Antibody side chains at the surface of a DUF2914 domain

The antibody Fv described here covered a patch of strands and adjoining loops on a DUF2914 domain-containing protein from Acetobacteraceae. This surface mixed arginines and glutamates with exposed glycine backbone and a few nonpolar side chains. All structures and outcomes were computed, and none came from a binding experiment.

Target sequence: MQPKLRTARMTVYLADGEPSFTEECHVRLNPSTNGLEVIYTDHNGQEVAYQGAERGPGHWRLRCPQNGGEASLHAFPGSLIYEGWWVECGIEGMWRIAIDAESE

Starting antibody: VH: QVHLVQSGAEVKEPGSSVTVSCKASGGDFSNYRASWVRQAPGQGLEWMGGIVPTPGYSTSAQRFQGRVTFTADESTTTVYMDLSSLRSDDTAVYYCARTEWIVSWDDDPFTESMSSSWGQGTLVTVSS VL: EIVMTQSPATLSLSSGERATLSCRASRSIDGDLAWYQQKPGQAPRLLIYDASIRQTGFSARFAGSGSGTEFTLTISSLQSEDSAIYYCQQTDRSQKWTFGQGTKVEIK

This is the structural model for those sequences.
């Protein structure tokens, strides 16, 4: 059984001090292993996926095979917010990913 | 199972250039990172740099910047290391290595692991 | 730039003894550390990644531990086939690799 994709809002903070921006992404959390996947569309229209297992309580190290990117995210138990650093093709920054609340 | 086969040994004159190739079989070319590591006789391992073939992003160790270029040819599943301005202390075995994360997302439970494969090494001898 | 320092340079032990190899990073690399085994005339083999996760094909006698700046590789009962040079290697978020200088493990 595949975990369901959740819609999320990803705020991107670049290390060079440029203004932050927010875009849509999709998040899956595997309930058995607590594995995490973050999917977004890059500036070329290509689907990009960062994936990884939990390394400690509330901490994930993610890797992106498509571009060699890496990320380190954390969340409090029960939180819909994941945040942390990322690096991709020599560019680094921070993410704040807020999973949209489900209806009801 | 990924197998990496490197080009054969070379003897080069100082000041010349060398290209070492590394051909992969049995793997997905678009989802890995290739690294180049050399080892001078009796010495330890030295990272030279690497490339993510898609999208073609490369990095190099600072001591080789300006002398080394990494390229990839996806049609032949081959990556290349070009080292120029050779000198005697470039005599070494040059290895290519492929790493990738393997994720079994569709399995329950989710699993992940690292795959690492190394070529057989290519001896480059720089003589006077 | 991160410098990886291994100790001891050579570890000579009898078969069945416990081998302990140390690796220090010049700054924190969290758990982004790998160990490699290299036998004469062969390419290195990945032994441990993420500081403590053992590669398929290596005996449970091999165990990695540590985080931050200090890491340890332990071989719980040294066997003749474990005679090799062991390298630690970091890859931090700069996506560059650095190897330690190696620890040679010998059987007396």

Numbering is sequential along each chain. Antibody residues carry the prefix VH or VL, and all others belong to the target.

In the starting model, CDR-H3 stretched from Q2 and P3 across N30 and G35 to Q51 and R63. CDR-H1 and CDR-H2 lay near P65, N67 and C89, while VL faced R55, R61, R63, W85 and V87. Each mutant was made from the best design so far and compared with it.

1. The mutant combining VH Y32F and VH D106T was predicted to bind far worse. VH Y32, in CDR-H1, had made no lasting contact, whereas VH D106, in CDR-H3, had hydrogen-bonded to Q2. The replacements removed a hydroxyl and a negative charge, respectively. The complex could no longer be modelled reliably, and neither could be blamed alone. The starting design was retained.

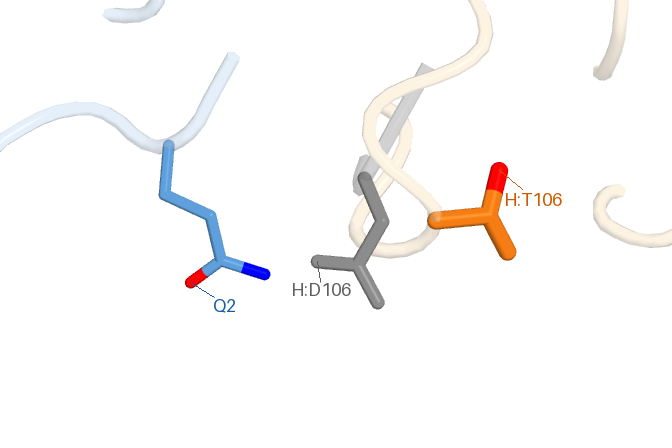
VH D106T beside Q2, with the old side chain in gray, the new one in orange and target residues in blue. Only one of the repeated predictions is pictured each time, with dashes for its possible hydrogen bonds; some don't hold up in repeat predictions, and the text doesn't count them.

2. VH F110Q, in CDR-H3, was predicted to be strongly deleterious and was dropped. The phenylalanine had rested against N30, T33, G35, G52 and A53, and the mutant had no dependable binding position. Glycine and alanine leave room for a flat ring to approach the backbone, and a flexible, polar glutamine was probably a poor substitute.

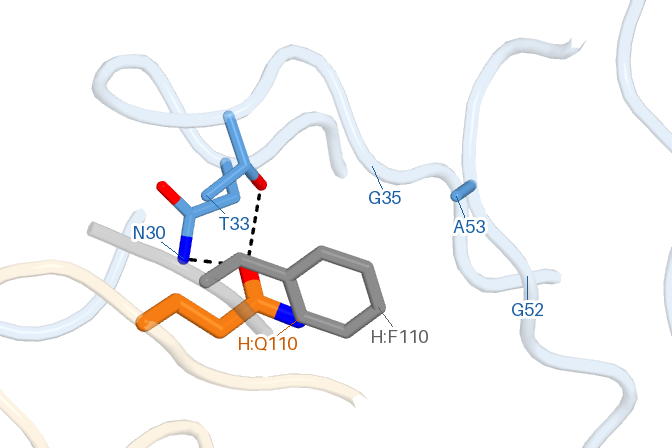
VH F110Q with N30, T33, G35, G52 and A53.

3. With VH D107Y, the antibody was predicted to bind much worse. This CDR-H3 aspartate had only grazed N30, so its contacts did not explain why the mutant's placement became uncertain. It may have helped to shape the long loop. The replacement was discarded.

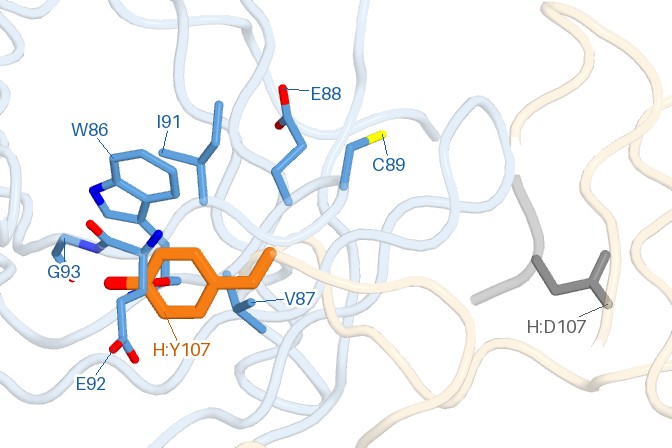
VH D107Y laid onto the earlier design's pose, with W86, V87, E88, C89, I91, E92 and G93.

4. Together, VH D107L and VL D32L were predicted to be highly deleterious, and no credible complex emerged. VL D32, in CDR-L1, had formed salt bridges with R55 and R61, which leucine cannot do. That loss was a plausible cause, but VH D107 had already proved sensitive, so either replacement might have been enough. The starting design remained in place.

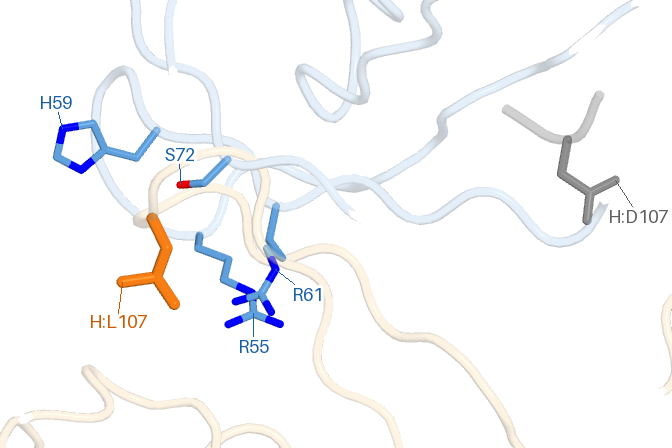
VH D107L laid onto the earlier design's pose, with R55, H59, R61 and S72.

5. The mutant carrying VH N31D and VH V52W was predicted to bind better. In CDR-H1, the asparagine had touched P65, and the aspartate reached Q66 as well. In CDR-H2, the valine had met N67 and G68, while the tryptophan lay against G68 alone. VH F110 lost its contact with T33. A broad indole ring may cover glycine backbone better than valine does, although the credit could not be divided between the replacements. Both were carried into the new best design so far.

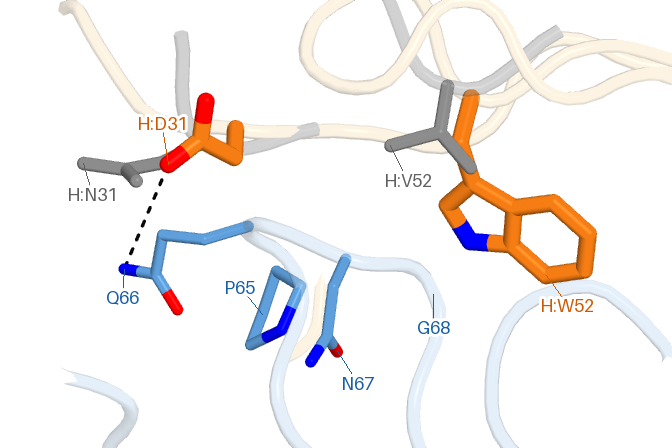
VH N31D and VH V52W with P65, Q66, N67 and G68.

6. VL D92V, in CDR-L3, was predicted to be very deleterious and was not kept. The aspartate had no persistent contact with the target, yet the valine mutant could not be positioned with confidence. The contacts offered no explanation, though a branched, nonpolar side chain might have disturbed the loop.

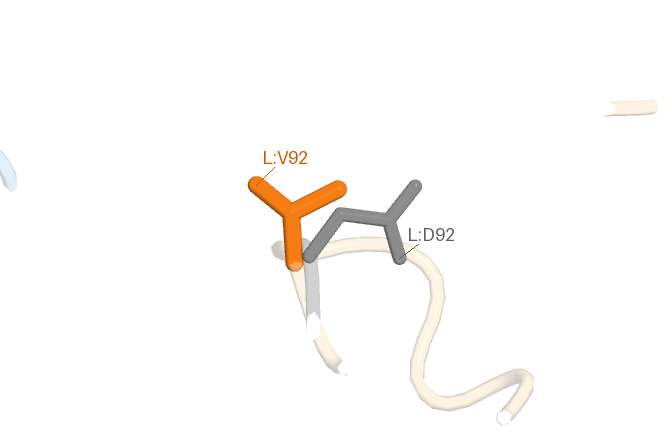
VL D92V, with no target residue close enough to be drawn.

7. The pairing of VL D32Y with VL Q95Y was predicted to bind far worse. In the best design so far, VL D32 formed a salt bridge with R61. VL Q95, in CDR-L3, hydrogen-bonded to E70 and the G68 backbone while leaning on V87. No trustworthy arrangement was found for the mutant. Bulky rings presumably could not reproduce this polar network, but their separate effects were unknown. Both were rejected.

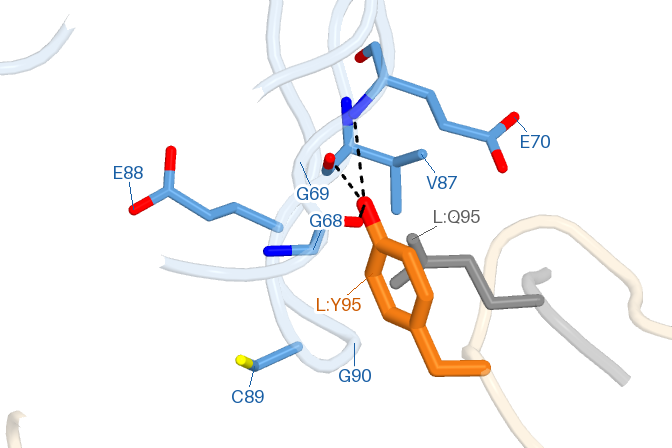
VL Q95Y with G68, G69, E70, V87, E88, C89 and G90.

8. VH V103F, in CDR-H3, was predicted to be beneficial. The phenylalanine lay against Q51, as the valine had, and nearby VH W105 gained a hydrogen bond to that same glutamine. The larger nonpolar side chain may have covered Q51 more fully and helped to align it with the tryptophan. This mutant became the best design so far.

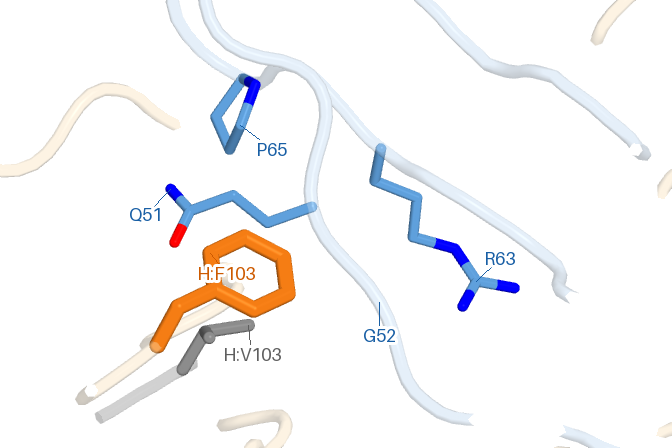
VH V103F with Q51, G52, R63 and P65.

9. Combined in CDR-L3, VL R93S and VL Q95R were predicted to be strongly deleterious. VL R93 had lain against W85 and formed a salt bridge with E92, whereas the serine merely brushed E70 and V87. The arginine at VL 95 held none of the glutamine's contacts with G68, E70 and V87, despite a charge that might have suited E70. VH F110 regained T33, but VH W105 lost N30. The weakened hold of CDR-L3 probably accounted for the result, and the pair was set aside.

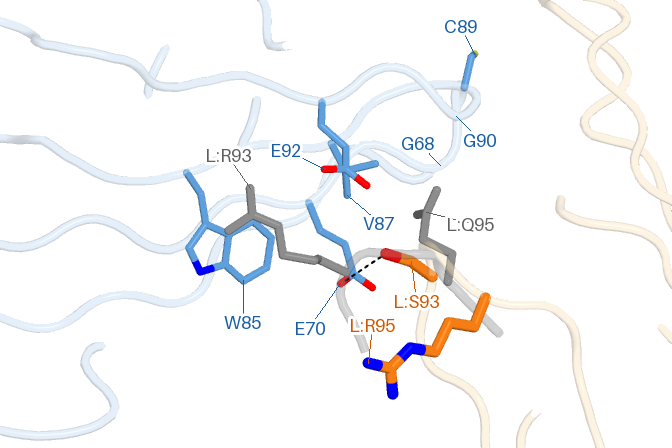
VL Q95R and VL R93S with G68, E70, W85, V87, C89, G90 and E92.

10. On its own, VL R93S was predicted to bind much worse. The contacts with W85 and E92 gave way to a faint touch on E70. VH W52 picked up N67, but VL Q95 lost its hydrogen bond to E70, and VH D31 parted from P65 and Q66. Arginine can lie along an aromatic ring while pairing with a carboxylate, and serine apparently lacked both the reach and the charge. The arginine stayed.

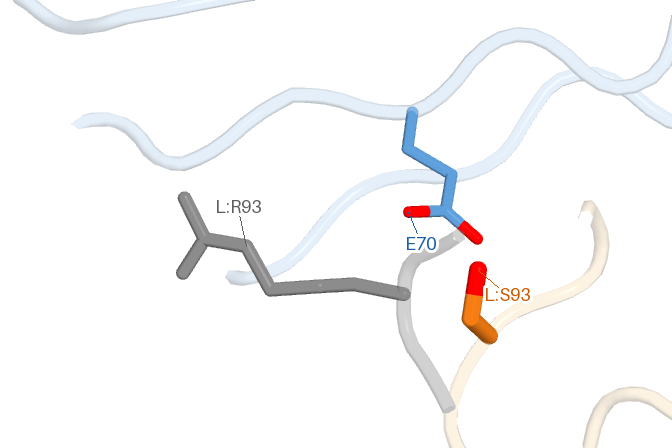
VL R93S near E70, with the old binder laid onto the new pose.

11. The mutant with VH W101L and VL D32S was predicted to bind worse. In CDR-H3, the leucine kept the tryptophan's contact with R63 and added P65. The serine hydrogen-bonded to R61 in place of the salt bridge. VL I53 came against R55, while VH D31 lost P65 and VH E112 lost its packing against A53. Both arginines still had partners, but an aromatic ring and a carboxylate probably suited their positive charges better. Neither replacement was isolated, and neither was adopted.

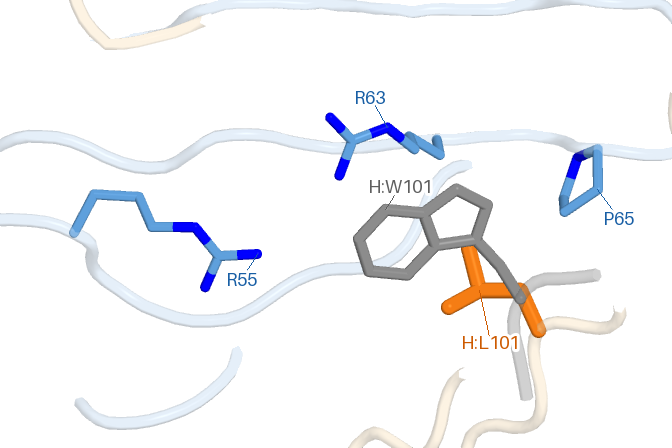
VH W101L with R55, R63 and P65.

12. VL D92V, now in the design containing VH F103, was predicted to be highly deleterious. Neither aspartate nor valine held a contact with the target, but the surroundings shifted. VL Q95 lost its hydrogen bond to E70 and VH D31 left P65, while VL R93 met V87 and VH W52 met N67. Together with mutant 6, this suggested an indirect role for the aspartate, perhaps in orienting CDR-L3, and it was retained.

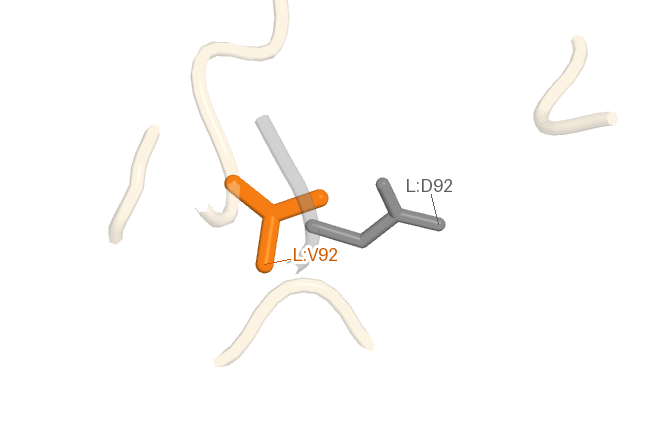
VL D92V, which has no target residue near enough to be shown.

13. VL R93Y was predicted to be deleterious and was passed over. The tyrosine preserved the contact with W85 and added V87, but could not form the salt bridge to E92. VL Q95 lost its hydrogen bond to E70 and its contact with V87, and VH W105 lost N30, although VH E112 gained a salt bridge to R63. The penalty was milder than with serine, suggesting that covering W85 was useful but that the charge mattered too.

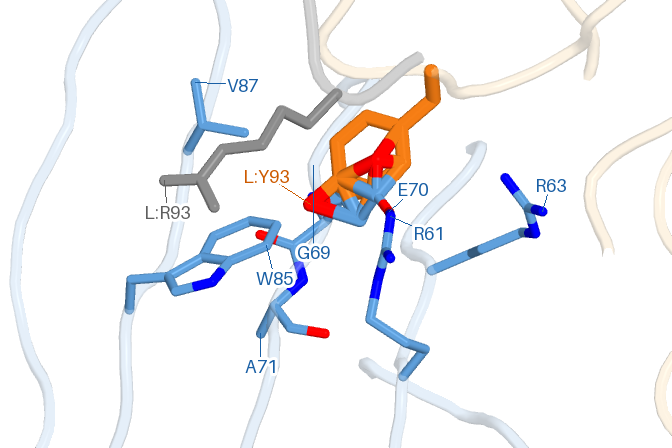
VL R93Y with R61, R63, G69, E70, A71, W85 and V87, the old binder laid onto the new pose.

14. The mutant combining VH F103G and VL D32G was predicted to bind far worse, with no well-defined complex. The replacements removed the ring against Q51 and the carboxylate paired with R61. Glycine may also have loosened both loops. These effects could not be separated, and the best design so far was unchanged.

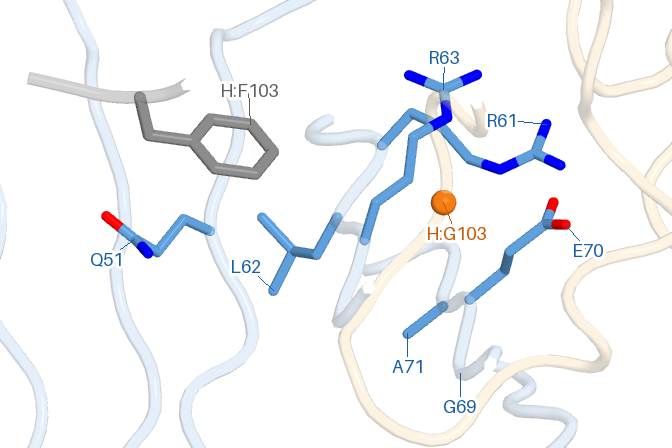
VH F103G laid onto the earlier design's pose, with Q51, R61, L62, R63, G69, E70 and A71.

15. VH F103H was predicted to be strongly deleterious. The histidine stayed against Q51 and even hydrogen-bonded to it, but the bond from VH W105 to Q51 disappeared. That exchange alone hardly explained so large a penalty, since the earlier valine design also lacked the bond. More likely the position favored a nonpolar side chain, because burying a polar ring costs its interactions with water. Phenylalanine was kept.

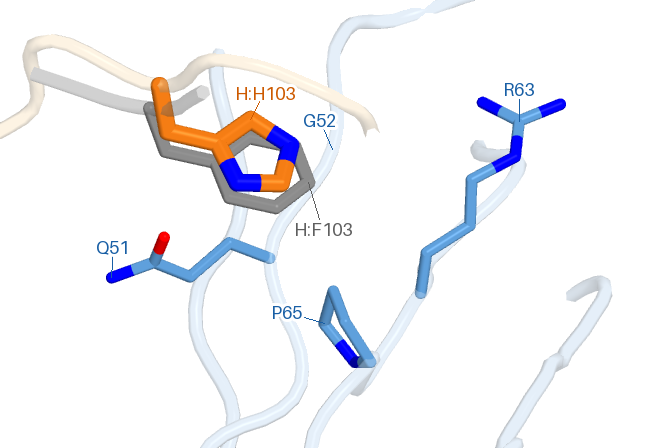
VH F103H with Q51, G52, R63 and P65.

16. With VL T91Y, in CDR-L3, the antibody was predicted to bind better. The threonine had made no stable contact, and the tyrosine only skimmed R61, R63 and E70. Meanwhile, the salt bridge to R63 passed from VL D50, in CDR-L2, to VL D32. The ring may have filled space beside these charged residues and adjusted their pairing, though such light contacts left the cause uncertain. The replacement was carried forward.

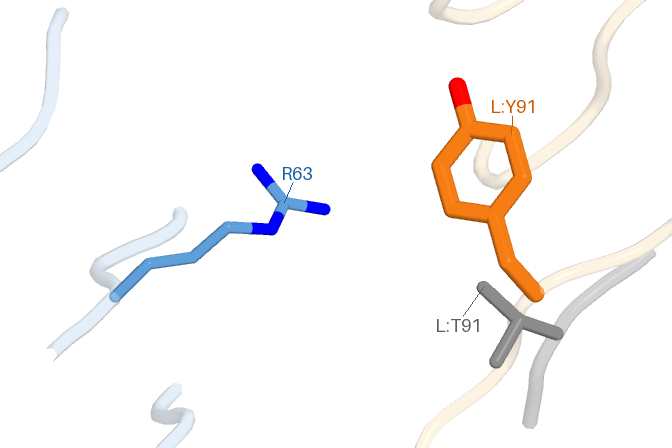
VL T91Y beside R63.

The best design overall contained VH N31D, VH V52W, VH V103F and VL T91Y. It was predicted to bind far better than the starting antibody, and its interface was modelled with confidence.

Final antibody: VH: QVHLVQSGAEVKEPGSSVTVSCKASGGDFSDYRASWVRQAPGQGLEWMGGIWPTPGYSTSAQRFQGRVTFTADESTTTVYMDLSSLRSDDTAVYYCARTEWIFSWDDDPFTESMSSSWGQGTLVTVSS VL: EIVMTQSPATLSLSSGERATLSCRASRSIDGDLAWYQQKPGQAPRLLIYDASIRQTGFSARFAGSGSGTEFTLTISSLQSEDSAIYYCQQYDRSQKWTFGQGTKVEIK

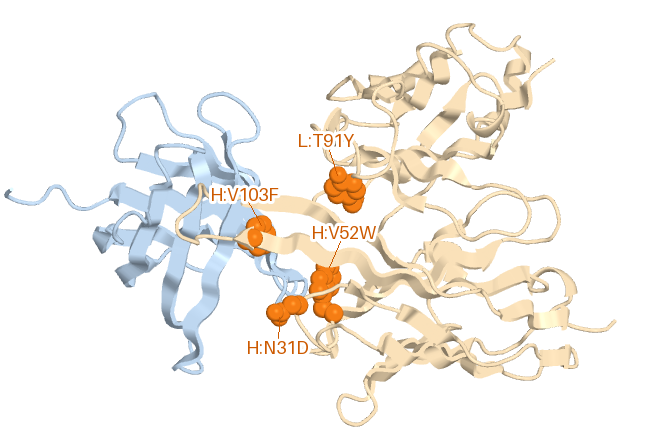
The whole final complex, with the target in pale blue, the binder in pale orange and the side chains that differ from the start as orange spheres.

Against this target, the predictions favored aromatic side chains over the strands and exposed backbone. VH F103 covered Q51, G52 and P65, and VH F110 covered G35, G52 and A53. VH W105 spanned P3, R28, N30 and G35 to E37 while hydrogen-bonding to Q51. In CDR-H2, VH W52 and VH Y57 lay over G68 and over C89 and G90, respectively, although the individual contributions of these rings and of VH W105 were not established.

The charged regions appeared to favor complementary partners. VL D32, VL D50 and VH E112 supplied carboxylates to the R55, R61 and R63 cluster, with VH W101 and VL Y91 alongside. VL R93 offered both length for W85 and charge for E92, and VL Q95 supplied hydrogen bonds to G68 and E70.

The predictions argued against the polar replacements tried at VH 103 and VH 110, and against removing the charge at VL 93. Every mutant lacking VL D32 also fared worse, though each carried a second replacement. Finally, they favored leaving VH D107 and VL D92 alone, even though these aspartates made little or no contact with the target.